# Substitutions in a minibinder against 5-formyltetrahydrofolate cyclo-ligase

The target was 5-formyltetrahydrofolate cyclo-ligase from Absicoccus.

Target sequence: MNPIHVMNKQELRKSIQAKRKVLSDSYQKDASQKILSYILQSDAYKKAQTLFIFVSMKGEVNTHPLIEKAWKDGKTVVVPRCESKGIMHAYQIQSWKDVQPRTWGILEPIDTTTYIPVHQIDLAIVPCCTCNEKGQRLGFGGGFYDRYLEHQSMIKMMVCFHELMCEEIPVDDHDIVMDMIVSEIGINNKKQ

Starting binder sequence: MTDEEYFDDLYNYLALYVAEDKRAGFYAELKDAYFVSGPVKDMFAAYLKYANPEDREVGLQVFR

Structure prediction before any mutation:
Amino acid sequence: MNPIHVMNKQELRKSIQAKRKVLSDSYQKDASQKILSYILQSDAYKKAQTLFIFVSMKGEVNTHPLIEKAWKDGKTVVVPRCESKGIMHAYQIQSWKDVQPRTWGILEPIDTTTYIPVHQIDLAIVPCCTCNEKGQRLGFGGGFYDRYLEHQSMIKMMVCFHELMCEEIPVDDHDIVMDMIVSEIGINNKKQ
Amino acid sequence: MTDEEYFDDLYNYLALYVAEDKRAGFYAELKDAYFVSGPVKDMFAAYLKYANPEDREVGLQVFR
Repeated sequence: MNPIHVMNKQELRKSIQAKRKVLSDSYQKDASQKILSYILQSDAYKKAQTLFIFVSMKGEVNTHPLIEKAWKDGKTVVVPRCESKGIMHAYQIQSWKDVQPRTWGILEPIDTTTYIPVHQIDLAIVPCCTCNEKGQRLGFGGGFYDRYLEHQSMIKMMVCFHELMCEEIPVDDHDIVMDMIVSEIGINNKKQ
Repeated sequence: MTDEEYFDDLYNYLALYVAEDKRAGFYAELKDAYFVSGPVKDMFAAYLKYANPEDREVGLQVFR
């Protein structure tokens, strides 16, 4: 039975984003390094050939070293670009020259990058506002990842700072459950 | 979910970072960008026009 204090999605997002704002730089750096290490050691990473990896912003798990390591390991790295109306596509980047910062700060693939169909992805590194150890995910709104990943069979690996995780997540029928959850304390694998 | 429900979810998140007295204008511009113009850059532009300066980055996480 859920407690009577279960927040709705917007209340929880507001609460978590306030916590995110006050996370120290040293915590974020140390936690990101541990998360990277857990990802690189996982069978999911080792077996994957085509990886979807979001390009992190300030306040998120830092994915830039993971992207660089995936290139060095000979993997195909694809990154998202939001197109319209909750639609997201993925494009292969082969170096940082394939992305550009916009005036609003988001790094996105340049127009000459190759579109990669979602069904070619073996492993998706997925961001969240918050999540729990059950694999339930709360995004930032608008359904971008839910629509993109719906009905897809790739391994969905969610990353989150442990300090931002929440036991009670309000979920809808359309929300997808992640396969693996990685924080600085370890990996939880929901496929087992 | 319907397109309208996805839009409401997006608006409600971004509105957290828009001053209350500016939300009506923001709603109208974001809705036009979402349903009429189409390109996501127009939604970014609407958000950046209305967002509190100190909160701009946190709202943008939805588009990444």

All structures described here, and all gains, losses and neutral effects, were computed rather than measured.

## L10→N/Y34→E/V40→S

In the starting binder, the first incumbent, L10 grazed target G141 and G142, and Y34 rested on target K85. V40 lay against target C82 and E83, sharing a backbone hydrogen bond with E83. The mutant was probably a far worse binder and was discarded. It could not be placed reliably on the target. Three more polar side chains may have weakened packing, but their effects were not separable.

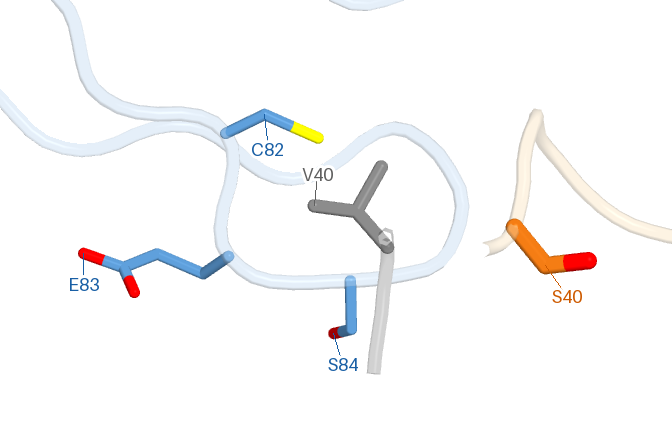
V40→S beside target C82, E83 and S84, with the old side chain gray, the new one orange and target residues blue. Here and below, any dashes link polar atoms that lie close in one sampled model; a bond that most other predictions lack is treated as absent in the text.

## N12→L

Binder N12, in helix 1, touched target Q10. Introducing leucine sharply lowered predicted affinity, and the incumbent stayed. No dependable binding mode emerged. An amide may suit the neighboring glutamine better than a hydrocarbon does, although that contact hardly explained so large a loss.

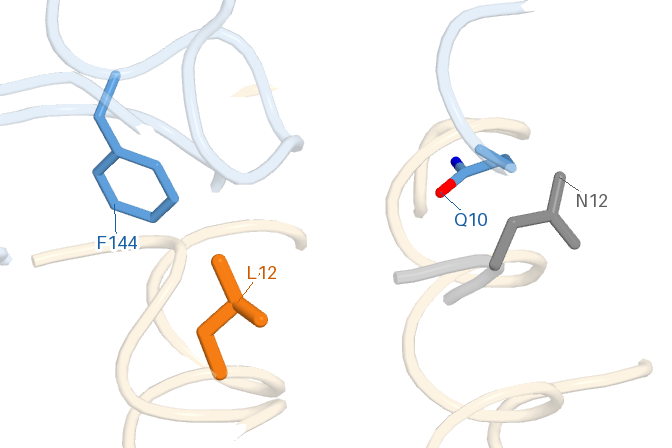
N12→L, laid onto the earlier design's pose, near target Q10 and F144.

## F44→H

Binder F44, in helix 3, leaned on target W104. The change to histidine did not appreciably alter computed affinity and was not adopted. H44 hydrogen-bonded to target T103 instead, so a polar contact may have offset the lost aromatic packing.

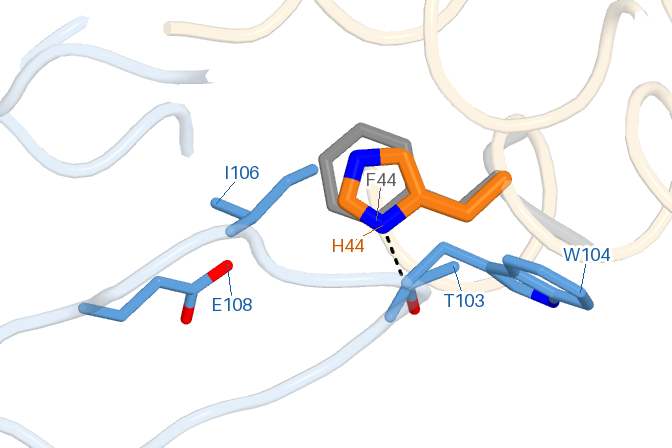
F44→H with target T103, W104 and I106.

## R64→A

The binder's terminal R64 contacted target F54, V55, M57 and P127, formed a salt bridge with E60 and bonded through its backbone to Y145. In short, alanine likely left binding unchanged, and arginine was retained. A64 touched only target I106, while binder V40 gained contacts with target S84 and F144. The contacts did not explain why losing so much cost so little.

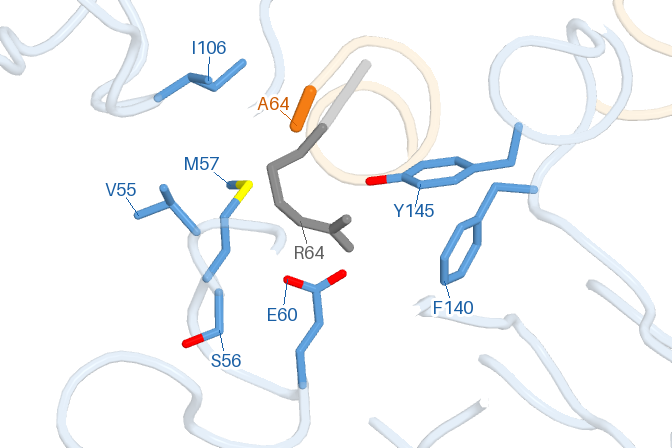
R64→A among target V55, M57, E60, I106 and Y145.

## V62→A

Binder V62, in helix 4, sat against target F140 and G141. Where alanine replaced it, modelled affinity was preserved, and the incumbent stood. A62 lost G141 but still reached F140, suggesting that a small nonpolar group sufficed.

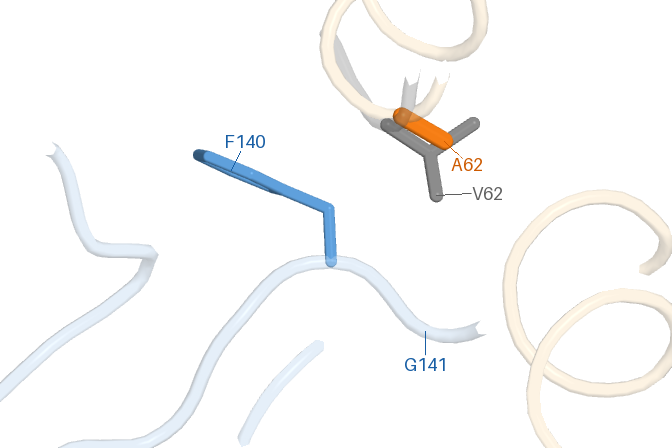
V62→A next to target F140 and G141.

## D9→N/P39→E/R56→Q

Binder D9, in helix 1, formed a salt bridge with target R13, hydrogen-bonded to Q10 and the G142 backbone, and touched G141. The binder's loop residue P39 skimmed target E83, and its R56 had no stable partner. The variant was predicted to bind far worse and was rejected. N9 kept only the G141 contact, and binder V40 lost its backbone bond to target E83. Removing the charge that paired with R13 was a plausible cause, but so was replacing a rigid proline with an acid near E83.

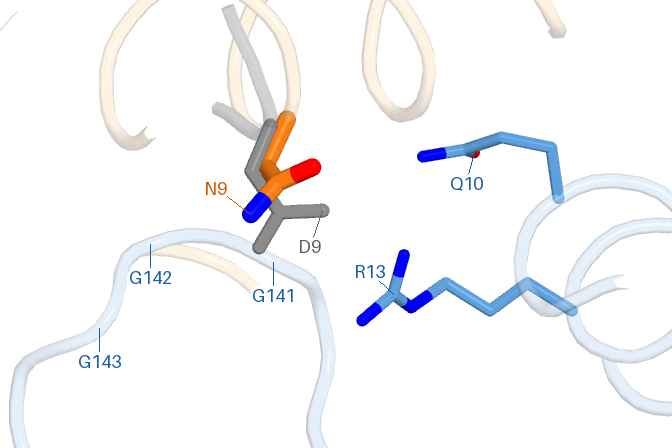
D9→N with target Q10, R13, G141 and G142.

## L10→P

Binder L10 made only glancing contact with target G141 and G142. The proline mutant was probably a much weaker binder and was dropped. Its position on the target was uncertain. Proline lacks the backbone amide hydrogen that a helix uses, so it may have distorted helix 1.

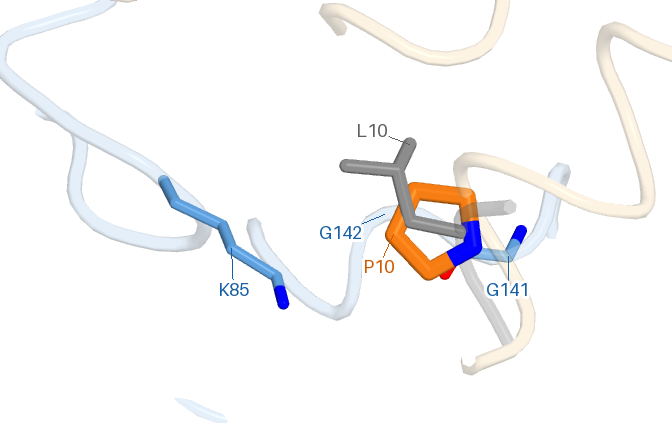
L10→P near target K85, G141 and G142.

## D3→G/D9→L/Q61→R

Binder D3 formed salt bridges with target K85 and R147, as binder D9 did with target R13. Binder Q61 hydrogen-bonded to target Q17 and touched E60 and F140. Introducing these substitutions greatly reduced expected affinity, leaving the incumbent in place. No credible complex was obtained. Losing two acids that faced basic target residues was a likely factor, although no substitution was isolated.

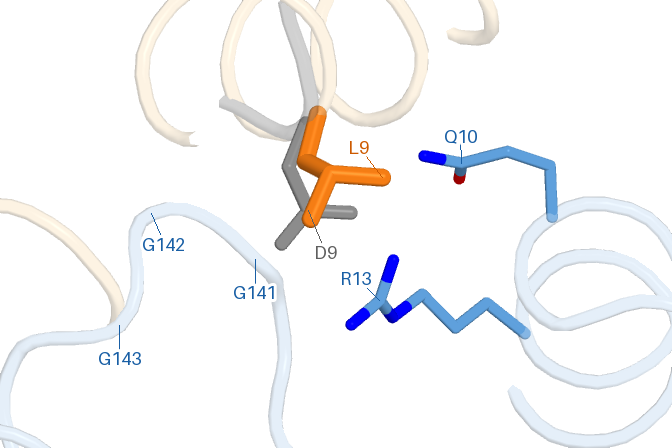
D9→L, superimposed on the earlier design's pose, with target Q10, R13 and G142.

## N12→M/E57→V/L60→F

Binder N12 touched target Q10. In helix 4, E57 brushed target M57 and K58, and L60 nestled among target M57, W104 and I106. The combined change steeply decreased predicted affinity and was not kept. The mutant's contacts could not be assigned with confidence. The loss echoed N12→L, which also made that position nonpolar, but crowding by F60 or removal of the E57 charge could have contributed.

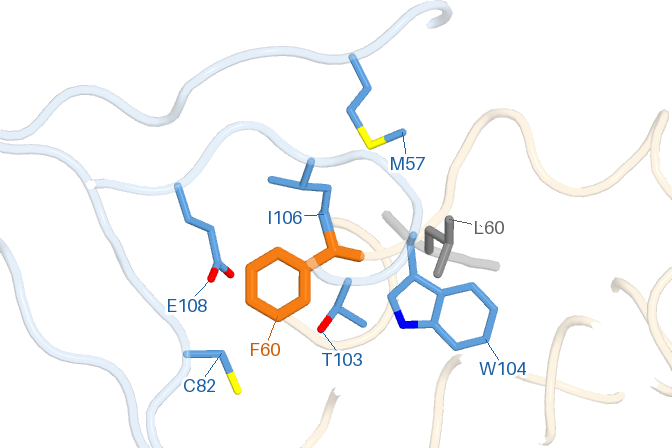
L60→F among target M57, W104 and I106.

## V62→L

Binder V62, against target F140 and G141, was here lengthened to leucine. The short version was likely no change in binding, and valine remained. L62 additionally reached target F144, but binder F63 lost its own contact there. Together with V62→A, this suggested a position tolerant of nonpolar side chains of different sizes.

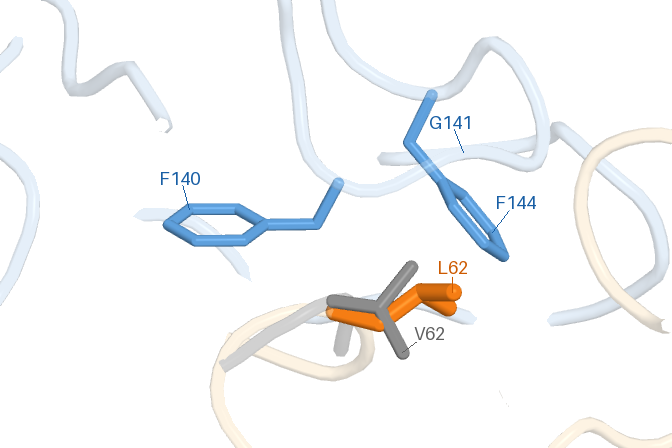
V62→L with target F140, G141 and F144.

## A28→E/F44→H/L60→R

Binder A28, in helix 2, had no lasting target contact. F44 touched target W104, and L60 touched target M57, W104 and I106. With these substitutions, computed affinity climbed, and the mutant became the incumbent, carrying all three forward.

E28 remained without a partner, H44 stayed against target W104, and R60 hydrogen-bonded to the W104 backbone. Elsewhere, binder Y17 met target K14 and binder Q61 bonded to target E60, while binder D9 lost target G141 and G142. Arginine's long, hydrogen-donating side chain suits a backbone carbonyl, and F44→H alone had appeared neutral. R60 was therefore a plausible contributor, but the gain could be assigned only to the set.

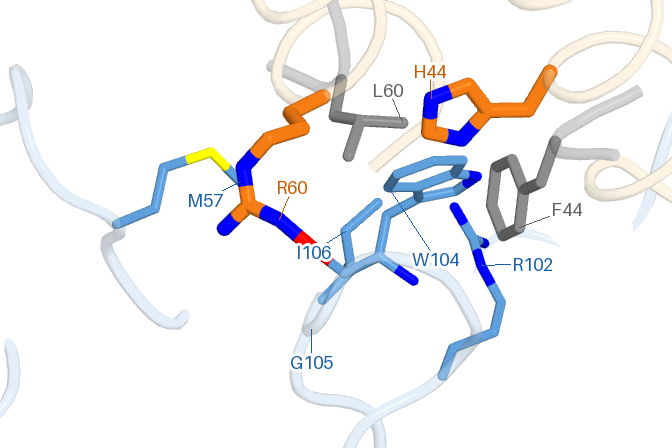
L60→R and F44→H around target M57, W104 and I106.

## V40→M

In the new incumbent, V40 of helix 3 contacted target C82, E83 and F144 and retained its backbone bond to E83. The methionine variant was predicted to bind worse and was set aside. M40 touched target C82, S84 and K85 and bonded through its backbone to W104, but the E83 bond was gone. The longer side chain probably pushed the two backbones out of alignment.

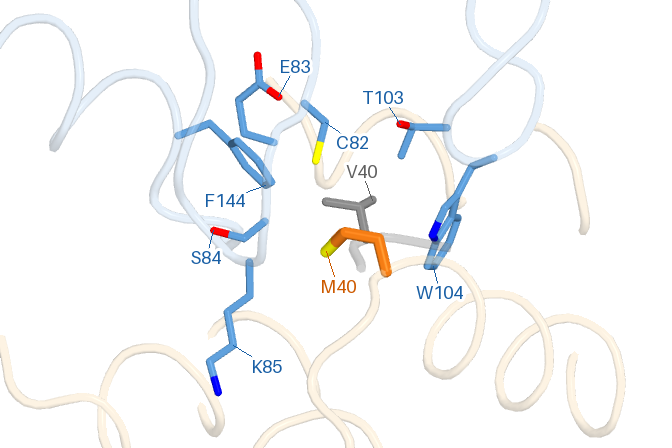
V40→M with target C82, E83, S84, K85 and W104.

## G38→Q/V40→N/H44→Y

Binder G38, in a loop, lightly touched target E83, S84 and K85. V40 held the backbone bond to target E83 and lay against C82 and F144, while H44 met target W104. The mutant was probably a worse binder, and the incumbent was unchanged. Q38 hydrogen-bonded to target S84, N40 kept only target C82, and Y44 moved to target I106. Loss of the E83 bond again accompanied a decline, though any of the substitutions could have been responsible.

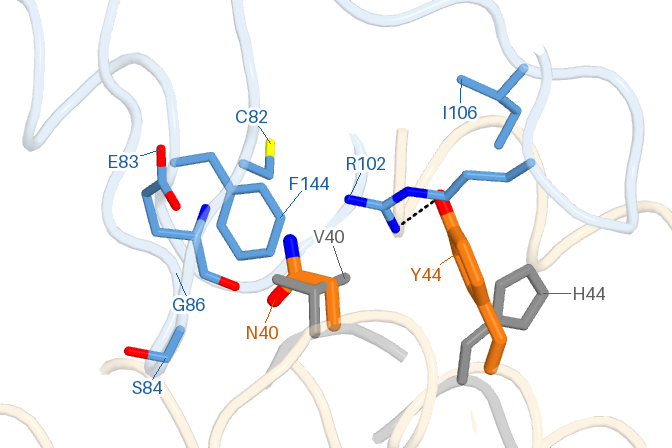
V40→N and H44→Y with target C82, E83, S84 and I106.

## M1→Q/Y6→L/L48→K

Binder M1 touched target H174, Y6 lay across target G143 and R147, and L48 adjoined target W104. Introducing the substitutions lowered modelled affinity, and none was retained. Q1 added a backbone hydrogen bond to H174, but L6 lost G143 and K48 had no persistent contact. Losing the flat ring at position 6, or the nonpolar contact at 48, may have outweighed the added bond.

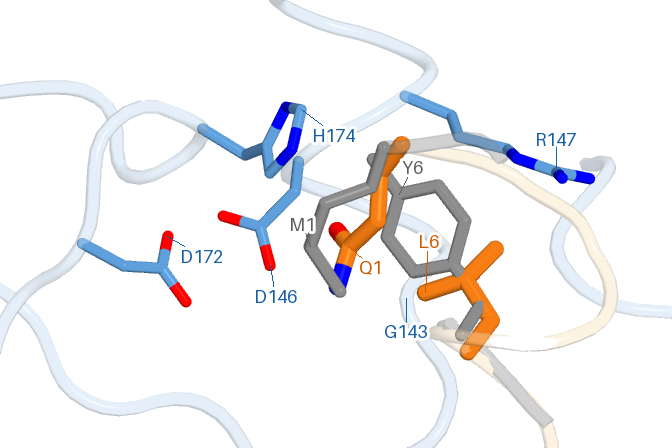
Y6→L and M1→Q with target G143, R147 and H174.

## Q61→Y

Binder Q61, in helix 4, hydrogen-bonded to target Q17 and E60 and lay against M57, E60 and F140. The change to tyrosine increased predicted affinity, and this mutant became the incumbent. Y61 gave up those hydrogen bonds but kept the packing, reached target R20 and bonded to the backbone of target K58. Its ring probably filled the site more fully while presenting a hydroxyl to the backbone.

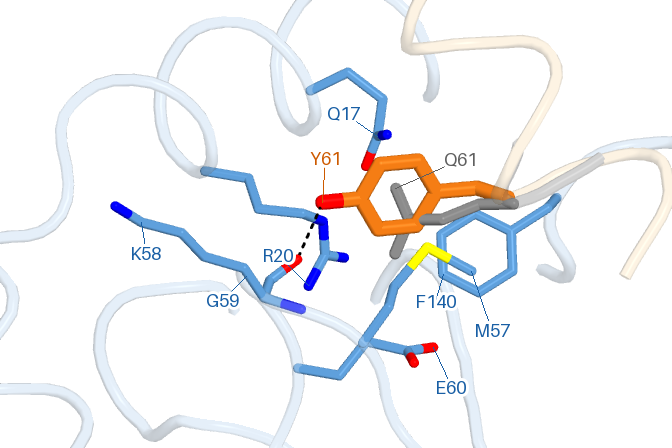
Q61→Y among target Q17, R20, M57, K58, E60 and F140.

## A28→E/F44→H/L60→R/Q61→Y

The best design carried these four substitutions. It had a confidently modelled interface and was predicted to bind far better than the start.

Final binder sequence: MTDEEYFDDLYNYLALYVAEDKRAGFYEELKDAYFVSGPVKDMHAAYLKYANPEDREVGRYVFR

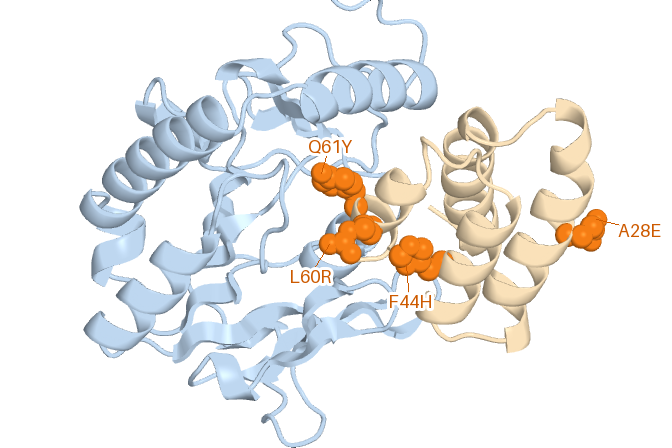
The final complex, with the target pale blue, the binder pale orange and side chains that differ from the start as orange spheres.

In binder helix 1, the predictions favored acids at positions 3 and 9, facing target K85, R147 and R13, and tyrosine at 6, although this evidence came from combined substitutions. Single substitutions argued against proline at 10 and against replacing the polar N12 with leucine.

In helix 3, they favored compact, nonpolar valine at 40, with its backbone bonded to target E83. Every mutant with a longer or more polar residue there fared worse. Target W104 accepted phenylalanine or histidine at binder position 44, and possibly preferred leucine to lysine at 48.

In helix 4, the clearest preference was for tyrosine at 61, combining ring packing with a hydrogen bond to the target backbone. Arginine at 60 also bonded to that backbone, but was supported only as part of a set. Positions 62 and 64 tolerated alanine. Overall, the predictions favored reaching the target backbone from helix 4 while leaving the helix 1 acids, N12 and the E83 pairing of V40 undisturbed.